# Minibinder mutations against a HugZ family protein

The target was a HugZ family protein from Sinirhodobacter populi.

Target sequence: MALSEQAITPRGIEINTAAGAPFDARGTARNLLHETRVAALSCTDPGGFPYGTVTNIIVEPDGTPAFFAAGLTLHARNLLADDRLALTLAAFGQADVLTRPRLTLVGRAVRLAPEEAEPVRRRYLARYPKAKLYLSLPDALMFRVTVSGVQINGGPARNAAQIGPEDLRIDIMGAEDLISAEADLLDRLNAGSGLASRAAARAGRWRFTGIDPEGATLDSGKESVRLWFGTRVTRPDDAFSEIERLSHDVKA

Starting binder: MTDRERLKAYLRVYVQALRKGEYDYAAELYSDILEWSRDMGFSKEEMDEIQAQAEEELDEEDS

Co-folded model of the target and the binder:
């Protein structure tokens, strides 16, 4: 076993079938990962205490979390000194957040070289276009998270099977055509037909902001929605067709 | 890049954010700039001078 289960304490109550109802732990965690815009970030301060802040996150096509930080920020400096972190994803801003599912990831922040960061910056700006000025900072850092452990809390009276980092991965084998075409595909999907609003099934100004073999992510500027494909796709035209199929079945 | 050059580059982005009306982001960035600049030994007067230089450079780019 990789060290992922040893990186974070499992929740005992979630494995006790007498304590509550089962729930889809993997599906819930994956929805939280793709639909959470702002995560709580925890890192180690040189003073020896945990340091907590918030940050916008994105997800790379293979399910890997990533985030931007200006190099002068305390959390960026802390992560450069000690790369261990936790991300907590929840329905922050909802009155009943303590009764809703929560996802904790622990792992290491990997600073990307500029060339490695370019596709990640593109996805980040697709979700957070107002970040363009901040990404131009001389010390702008893009961090990728190597996830070492995962804990899903399903909320009160919910049992969970243990999940690990592998449950968050998306298999991108053979999907090079899809991944390399993402920018063009997003332009096509977002061309003025109202497709994004139908796919999101909500009022607002929606855009597609990411495509991978298992689904698409949509953003409105304050909310994110994940649309899971019914079948794995690896080619741009198949992704387009699957999105149209799923959006046709959704009442506006 | 010297510390002074880095400071000016950050102050330049701060001024741009202000001019675009992105005040919450500008305030957050400025708070980080102040903390770092104090750690590096810049005085308030030096900060003001460097910010004025950044503003002048942006003004010249608009002309």
């Amino acid at each position: 076993m990789a060290l992922s289960e040893q990186a974070i304490t499992p929740r005992g109550i979630e494995i006790n079938t007498a304590a509550g109802a089962p729930f889809d732990a993997r599906g819930t965690a994956r929805n939280l990962l793709h639909e959470t815009r702002v995560a709580a970030l925890s890192c180690t301060d040189p003073g020896g205490f945990p340091y907590g802040t918030v940050t916008n996150i994105i997800v790379e096509p293979d399910g890997t979390p990533a985030f931007f930080a200006a190099g002068l920020t305390l959390h960026a400096r802390n992560l450069l000194a000690d790369d261990r972190l936790a991300l907590t994803l929840a329905a922050f801003g909802q009155a009943d957040v303590l009764t809703r599912p929560r996802l904790t990831l622990v792992g290491r922040a990997v600073r990307l070289a500029p060339e490695e960061a370019e596709p990640v910056r593109r996805r980040y700006l697709a979700r957070y276009p107002k970040a363009k000025l901040y990404l131009s900072l001389p010390d702008a850092l893009m961090f990728r998270v190597t996830v070492s452990g995962v804990q899903i809390n399903g909320g009160p009276a919910r049992n969970a099977a243990q999940i690990g980092p592998e449950d968050l991965r998306i298999d991108i084998m053979g999907a090079e055509d899809l991944i390399s075409a993402e920018a063009d595909l997003l332009d096509r999907l977002n061309a003025g037909s109202g497709l994004a609003s139908r796919a999101a099934a909500r009022a607002g100004r929606w855009r597609f902001t990411g495509i991978d073999p298992e689904g698409a992510t949509l953003d409105s500027g304050k909310e994110s929605v994940r649309l899971w494909f019914g079948t794995r796709v690896t080619r741009p035209d198949d992704a387009f067709s699957e999105i149209e199929r799923l959006s046709h079945d959704v009442k506006a | 890049m010297t510390d002074r050059e880095r400071l000016k580059a950050y102050l330049r982005v701060y001024v741009q954010a202000l001019r675009k009306g992105e005040y919450d982001y500008a305030a957050e960035l400025y708070s980080d700039i102040l903390e770092w600049s104090r750690d590096m030994g810049f005085s308030k007067e030096e900060m003001d001078e460097i910010q004025a230089q950044a503003e002048e450079e942006l003004d010249e780019e608009d002309s």

All structures and binding changes here are computational predictions, not experimental observations.

## The face around the target's Leu133 and Tyr134

In the first trial, Glu22Asp + Leu29Lys + Glu35Leu seemed to hurt predicted binding. The binder's Leu29, on helix 2, had packed against the target's Tyr134, so lysine may have brought charge to a nonpolar contact. The variant had no reliable pose, and the starting design remained the incumbent.

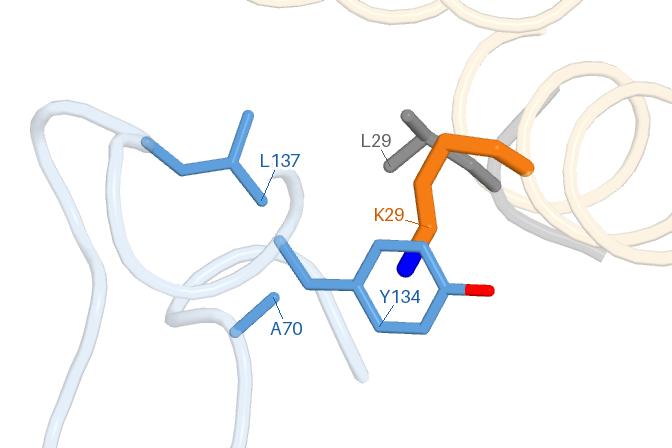
Leu29Lys near the target's Ala70, Tyr134 and Leu137, with the old side chain gray, the new one orange and target residues blue. These views use one predicted model apiece and draw its polar contacts as dashes; the text follows the consensus of the predictions, so the two can differ.

Swapped into the incumbent, Arg6Ala + Val13Ala + Ala17Leu + Glu22Ala impaired predicted binding. The alanines removed Arg6's salt bridge to the target's Asp139 and trimmed Val13, which had rested on the target's Leu133 and Leu137. Either loss could explain the uncertain placement.

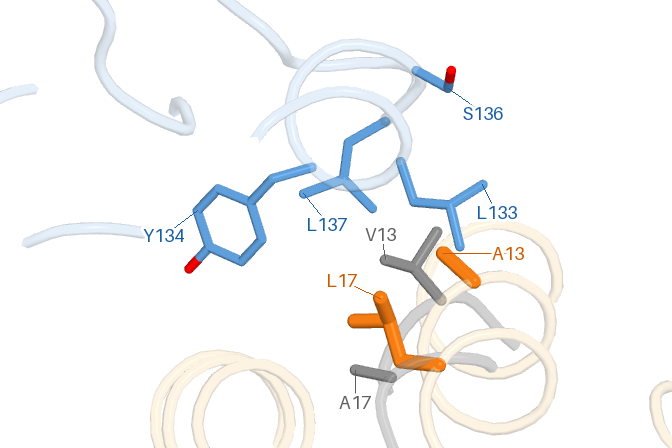
Val13Ala and Ala17Leu beside the target's Leu133, Tyr134 and Leu137.

Under Tyr10Ser + Gln16Lys + Ala17Tyr, predicted interaction was strongly favoured, and this became the incumbent. On helix 1, Ser10 gave up most of tyrosine's broad contact, while Lys16 stayed against the target's Leu133. Where alanine had only grazed the target, Tyr17 packed on its Leu133 and Tyr134 and hydrogen-bonded to their backbone and that of Lys130. The binder's Glu22 also gained a salt bridge to that lysine.

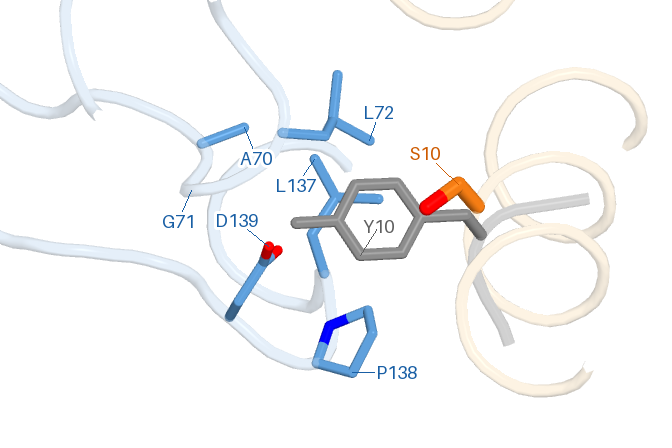
Tyr10Ser among the target's Ala70, Gly71, Leu72, Leu137, Pro138 and Asp139.

Our model estimated that Ser10Tyr + Tyr17Ala + Glu28Gln greatly diminished binding. Two of these mutations reversed recent changes, removing Tyr17's hydrogen bonds and restoring bulk at binder position 10. No dependable pose remained, suggesting that the retained Lys16 was not sufficient.

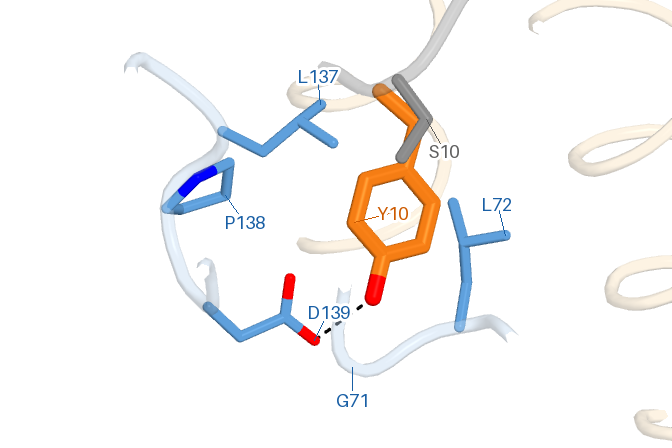
Ser10Tyr near the target's Leu72, Leu137 and Asp139.

## Helix 2 and the neighbouring contacts

The Lys16Met + Asp32Leu + Ile33Gln trial seemed to hurt predicted binding badly. Asp32 had lain against the target's Thr73, and Ile33 had brushed its Leu72. Exchanging polar and nonpolar character here may have mismatched that loop, though the variant could not be placed reliably.

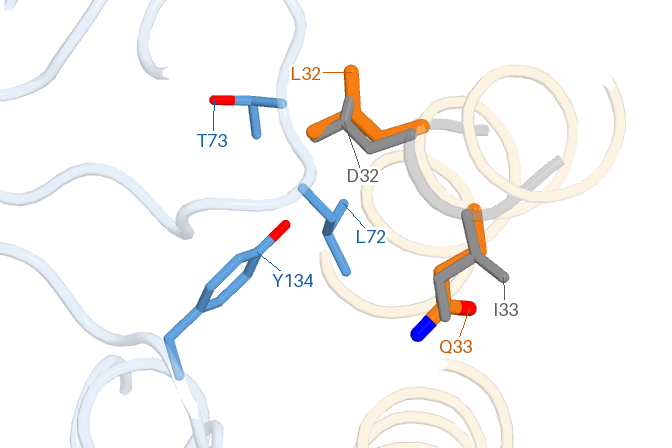
Asp32Leu and Ile33Gln, overlaid on the earlier pose, near the target's Leu72, Thr73 and Tyr134.

Introduced into the incumbent, Met1Ser + Arg6Glu + Tyr17Phe + Leu29Val sharply impaired predicted binding. Phenylalanine lacked Tyr17's hydroxyl, and glutamate put a negative charge where arginine had paired with the target's Asp139. Both plausibly contributed to the unresolved pose.

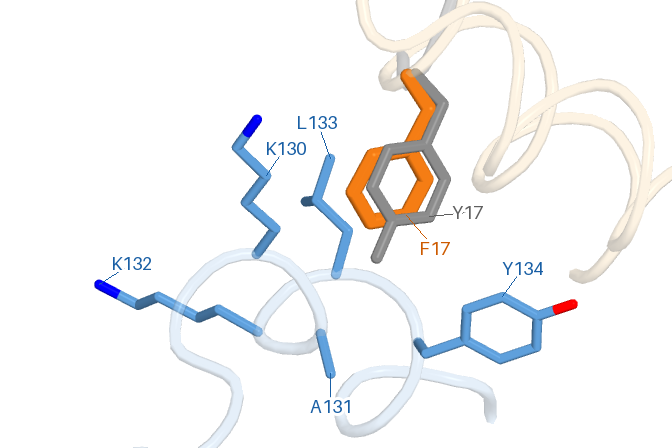
Tyr17Phe, overlaid on the earlier pose, beside target residues Lys130 to Tyr134.

With Ala9Glu + Tyr25Asp + Leu29Val, predicted interaction was strongly disfavoured. Ala9 had touched the target's Pro138, and Tyr25 had covered its Lys130, Ala131 and Tyr134. Short, charged aspartate probably could not supply that packing, and no convincing pose emerged.

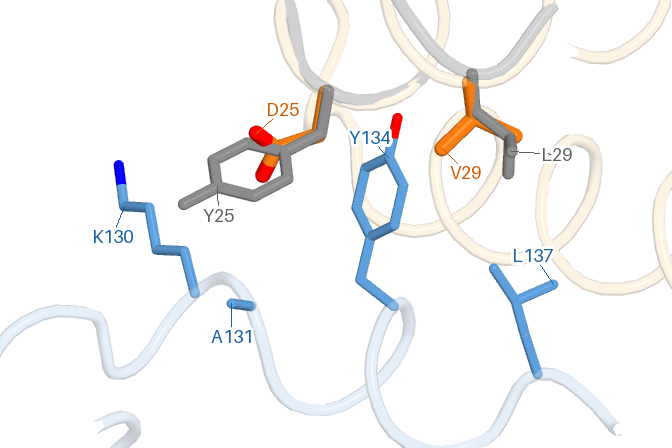
Tyr25Asp and Leu29Val, overlaid on the earlier pose, near the target's Lys130, Ala131, Tyr134 and Leu137.

Our model estimated that Glu22Ala + Glu28Met + Ile33Val greatly weakened binding. Glu28 and Ile33 had made only glancing contacts, so losing the salt bridge from the binder's loop to the target's Lys130 was the likeliest cause. The placement was again uncertain.

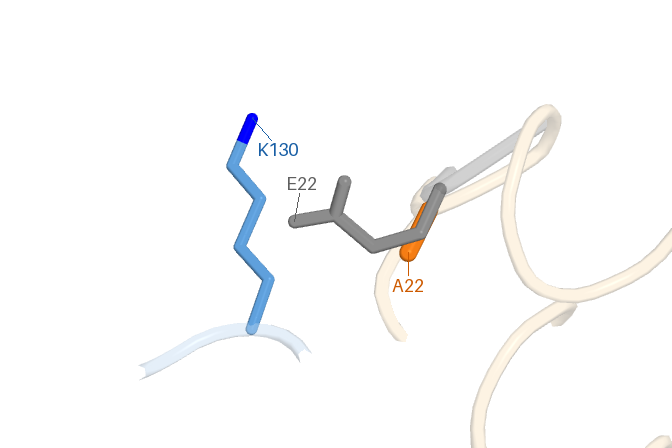
Glu22Ala beside the target's Lys130.

The Met1Ile + Tyr17Phe + Glu28Leu trial appeared to hurt predicted binding. Phe17 still packed against the target's Leu133 and Tyr134 but made no backbone hydrogen bonds, which suggested a role for the hydroxyl. However, Ile1 also lost methionine's contact with the target's Pro138, and Leu28 made no lasting contact.

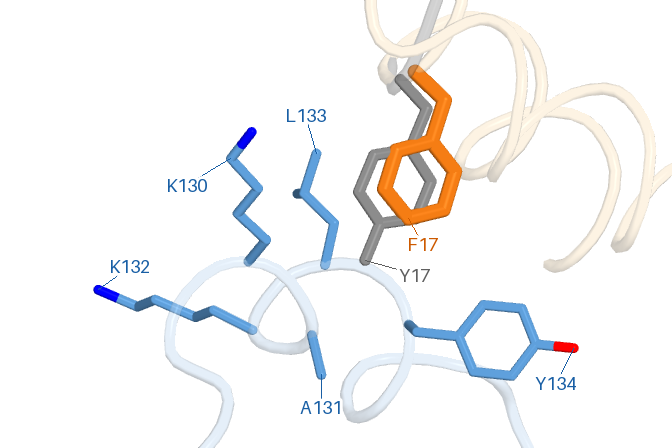
Tyr17Phe against target residues Lys130 to Tyr134.

Placed in the incumbent, Lys16Met + Glu28Tyr + Asp32Tyr severely impaired predicted binding and left no trustworthy pose. Two new rings on helix 2 may have crowded the target's Thr73 and Tyr134, where smaller acids had sat.

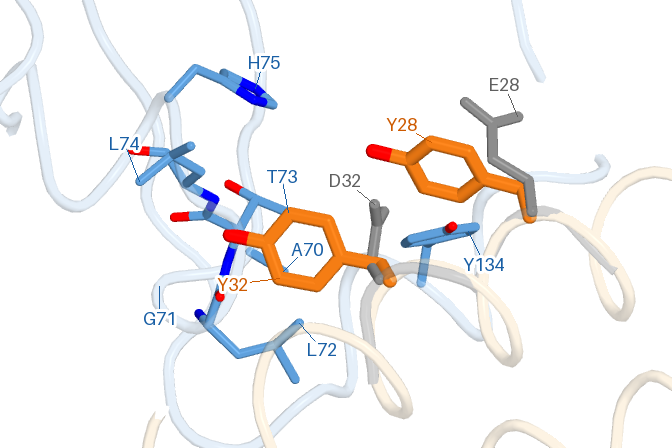
Asp32Tyr and Glu28Tyr, overlaid on the earlier pose, near the target's Thr73, Leu74 and Tyr134.

## The edges and centre of the interface

Under Arg6Leu + Lys16Glu + Glu35Ile, predicted interaction was favoured, and all three were carried forward. Leu6 traded the salt bridge for packing on the target's Pro138 and Asp139. Glu16 kept the contact with the target's Leu133, and Ile35 reached its Leu74, which glutamate had not engaged. Added nonpolar contact plausibly outweighed the lost charge pair.

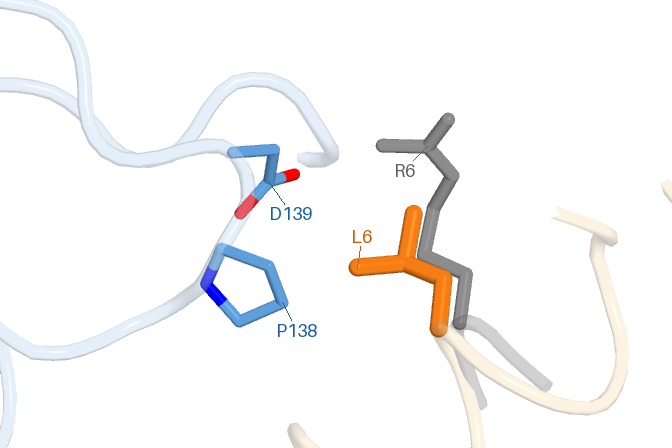
Arg6Leu beside the target's Pro138 and Asp139.

Our model estimated that Tyr25Val + Leu29Val + Met40Trp markedly diminished binding, with no reliable placement. Both valines shortened side chains that had met the target's Tyr134, and valine also suits helices poorly. Tryptophan added bulk near the target's Arg77.

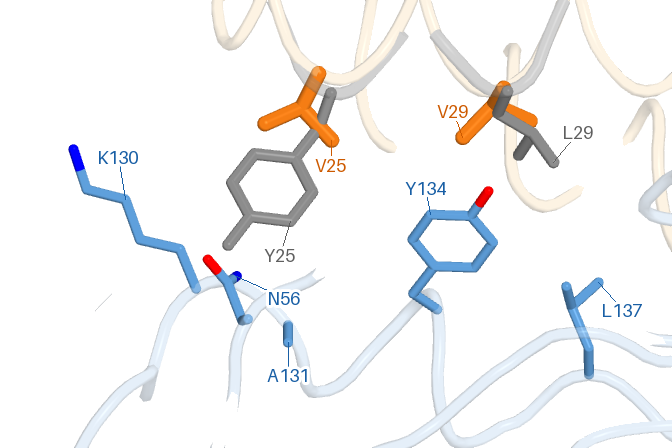
Tyr25Val and Leu29Val, overlaid on the earlier pose, near the target's Lys130, Ala131 and Tyr134.

The Glu16Lys + Tyr17Arg + Asp39Gln trial seemed very damaging to predicted binding. It removed Tyr17's ring and the charge pairing Asp39 with the target's Arg77. The pose was unresolved, but Lys16 had been tolerated earlier, making the other mutations likelier causes.

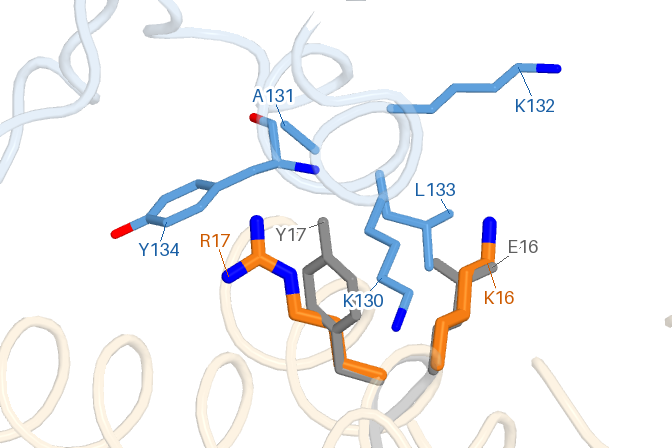
Tyr17Arg and Glu16Lys, overlaid on the earlier pose, beside target residues Lys130 to Tyr134.

Swapped into the incumbent, Glu28Ala + Leu29His + Asp32Glu boosted predicted binding and was kept. His29 retained the packing on the target's Tyr134 and added its Leu137, while Ala28 only brushed the tyrosine. Glu32 stayed against the target's Thr73 but exchanged a hydrogen bond to Tyr134 for one to the Leu74 backbone, probably through its longer reach. The binder's Tyr17 and Tyr25 each gained a hydrogen bond too.

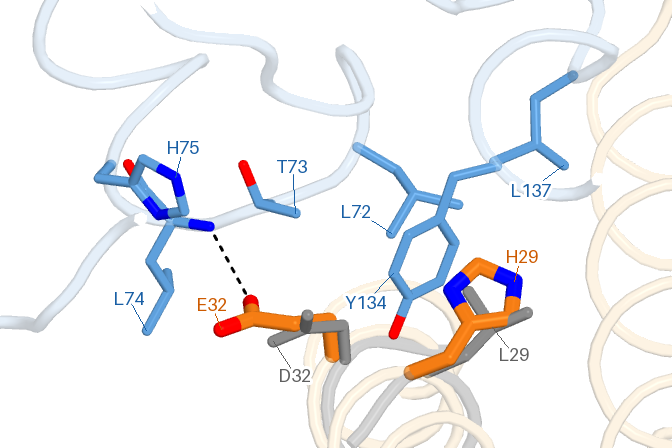
Asp32Glu and Leu29His near the target's Thr73, Leu74, Tyr134 and Leu137.

With Glu16Phe + Tyr17Glu + Glu32Asn, predicted interaction was heavily disfavoured. Phe16 still met the target's Leu133, but the binder's Glu17 and Lys20 did not. Glu17 engaged only the target's Tyr134, and the shorter Asn32 lost the bond to its Leu74 backbone. Weaker anchoring of both helices was a plausible explanation.

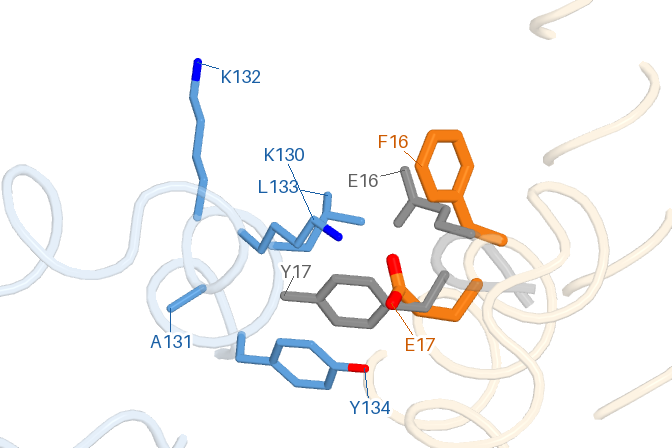
Tyr17Glu and Glu16Phe beside target residues Lys130 to Tyr134.

Our model estimated that Glu16Ile + Tyr17Ile + Tyr25Arg greatly reduced binding. Both tyrosines had packed against the target's Tyr134. Isoleucine could not reproduce Tyr17's side-chain hydrogen bonds, and arginine may have been repelled by the target's Lys130. No credible pose was found.

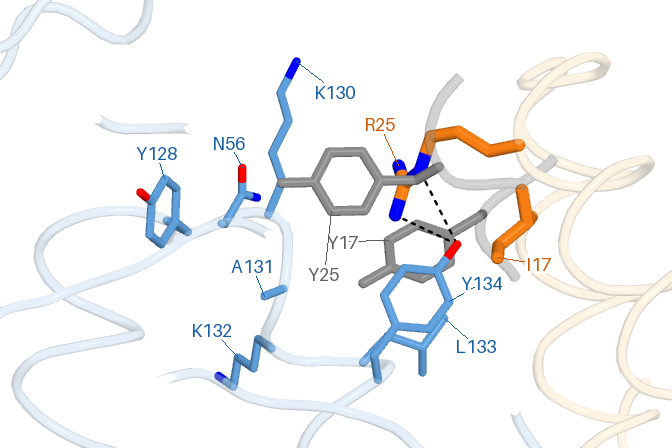
Tyr17Ile and Tyr25Arg, overlaid on the earlier pose, near the target's Lys130, Leu133 and Tyr134.

The Ser10Val + Ile35Met + Asp39Thr trial seemed to hurt predicted binding severely. Val10 packed more fully than serine on the target's Leu72 and Leu137. However, Met35 only skimmed the target's Leu74, and Thr39 lost the salt bridge to its Arg77, perhaps loosening that end of helix 2.

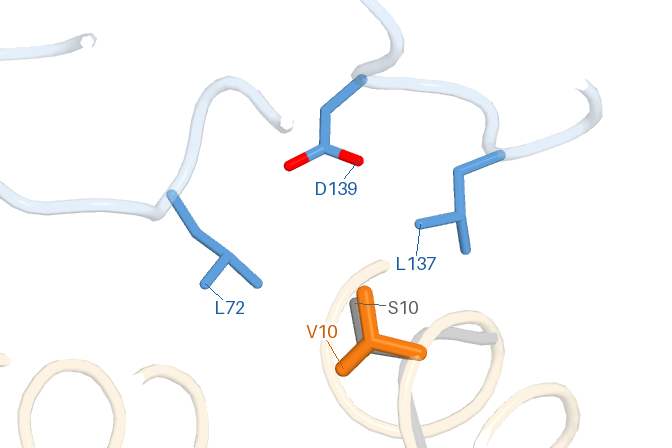
Ser10Val near the target's Leu72, Leu137 and Asp139.

Built into the incumbent, Tyr14His + Tyr25Met + Lys44Gln + Gln51Leu boosted predicted binding and was retained. Met25 preserved tyrosine's packing on the target's Lys130, Ala131 and Tyr134, along with the hydrogen bond from its own backbone. The other three positions made no lasting target contact before or after, and the binder's Lys20 left the target's Leu133. The contacts did not explain the gain.

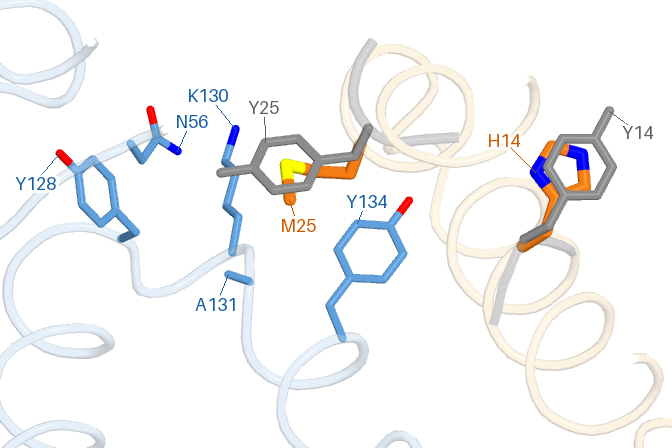
Tyr25Met and Tyr14His, with the target's Lys130, Ala131 and Tyr134.

## What the target wants

That variant was the best overall, with a confidently modelled interface and far better predicted binding than the start.

Final binder: MTDRELLKASLRVHVEYLRKGEYDMAAAHYSEILIWSRDMGFSQEEMDEILAQAEEELDEEDS

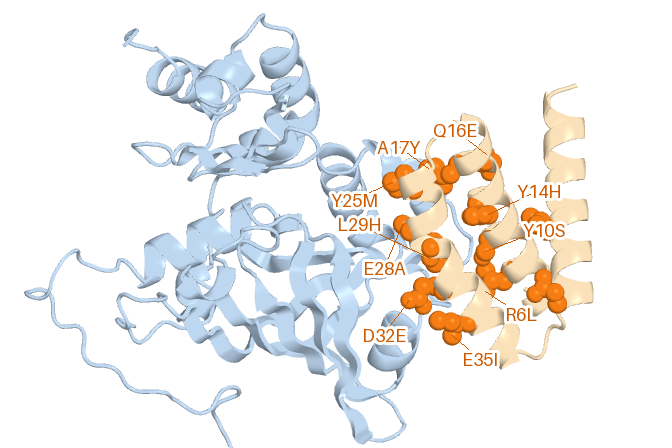
The final complex, with the target pale blue, the binder pale orange and side chains that differ from the start as orange spheres.

Because mutations always came in groups, individual preferences remain inferences. The predictions favour covering the target's Lys130 to Tyr134 helix with binder Tyr17, whose ring packs while its hydroxyl can bond to the backbone. Around it, they favour Val13, a long uncharged side chain such as methionine at 25, and histidine or leucine at 29.

Elsewhere, they favour binder Glu22 and Asp39 opposite the target's Lys130 and Arg77, with Glu32 reaching its Leu74 backbone. Binder Leu6 suits the target's Pro138 and Ile35 its Leu74, while Trp36, never varied, rests on its Leu72 and Arg77. A small serine at binder position 10 and a polar residue at 16 accompanied every gain.

The predictions argue against replacing the binder's Tyr17, removing either acidic salt-bridge partner, placing short or charged side chains at 25, or putting valine at 29 or bulky nonpolar groups at 32.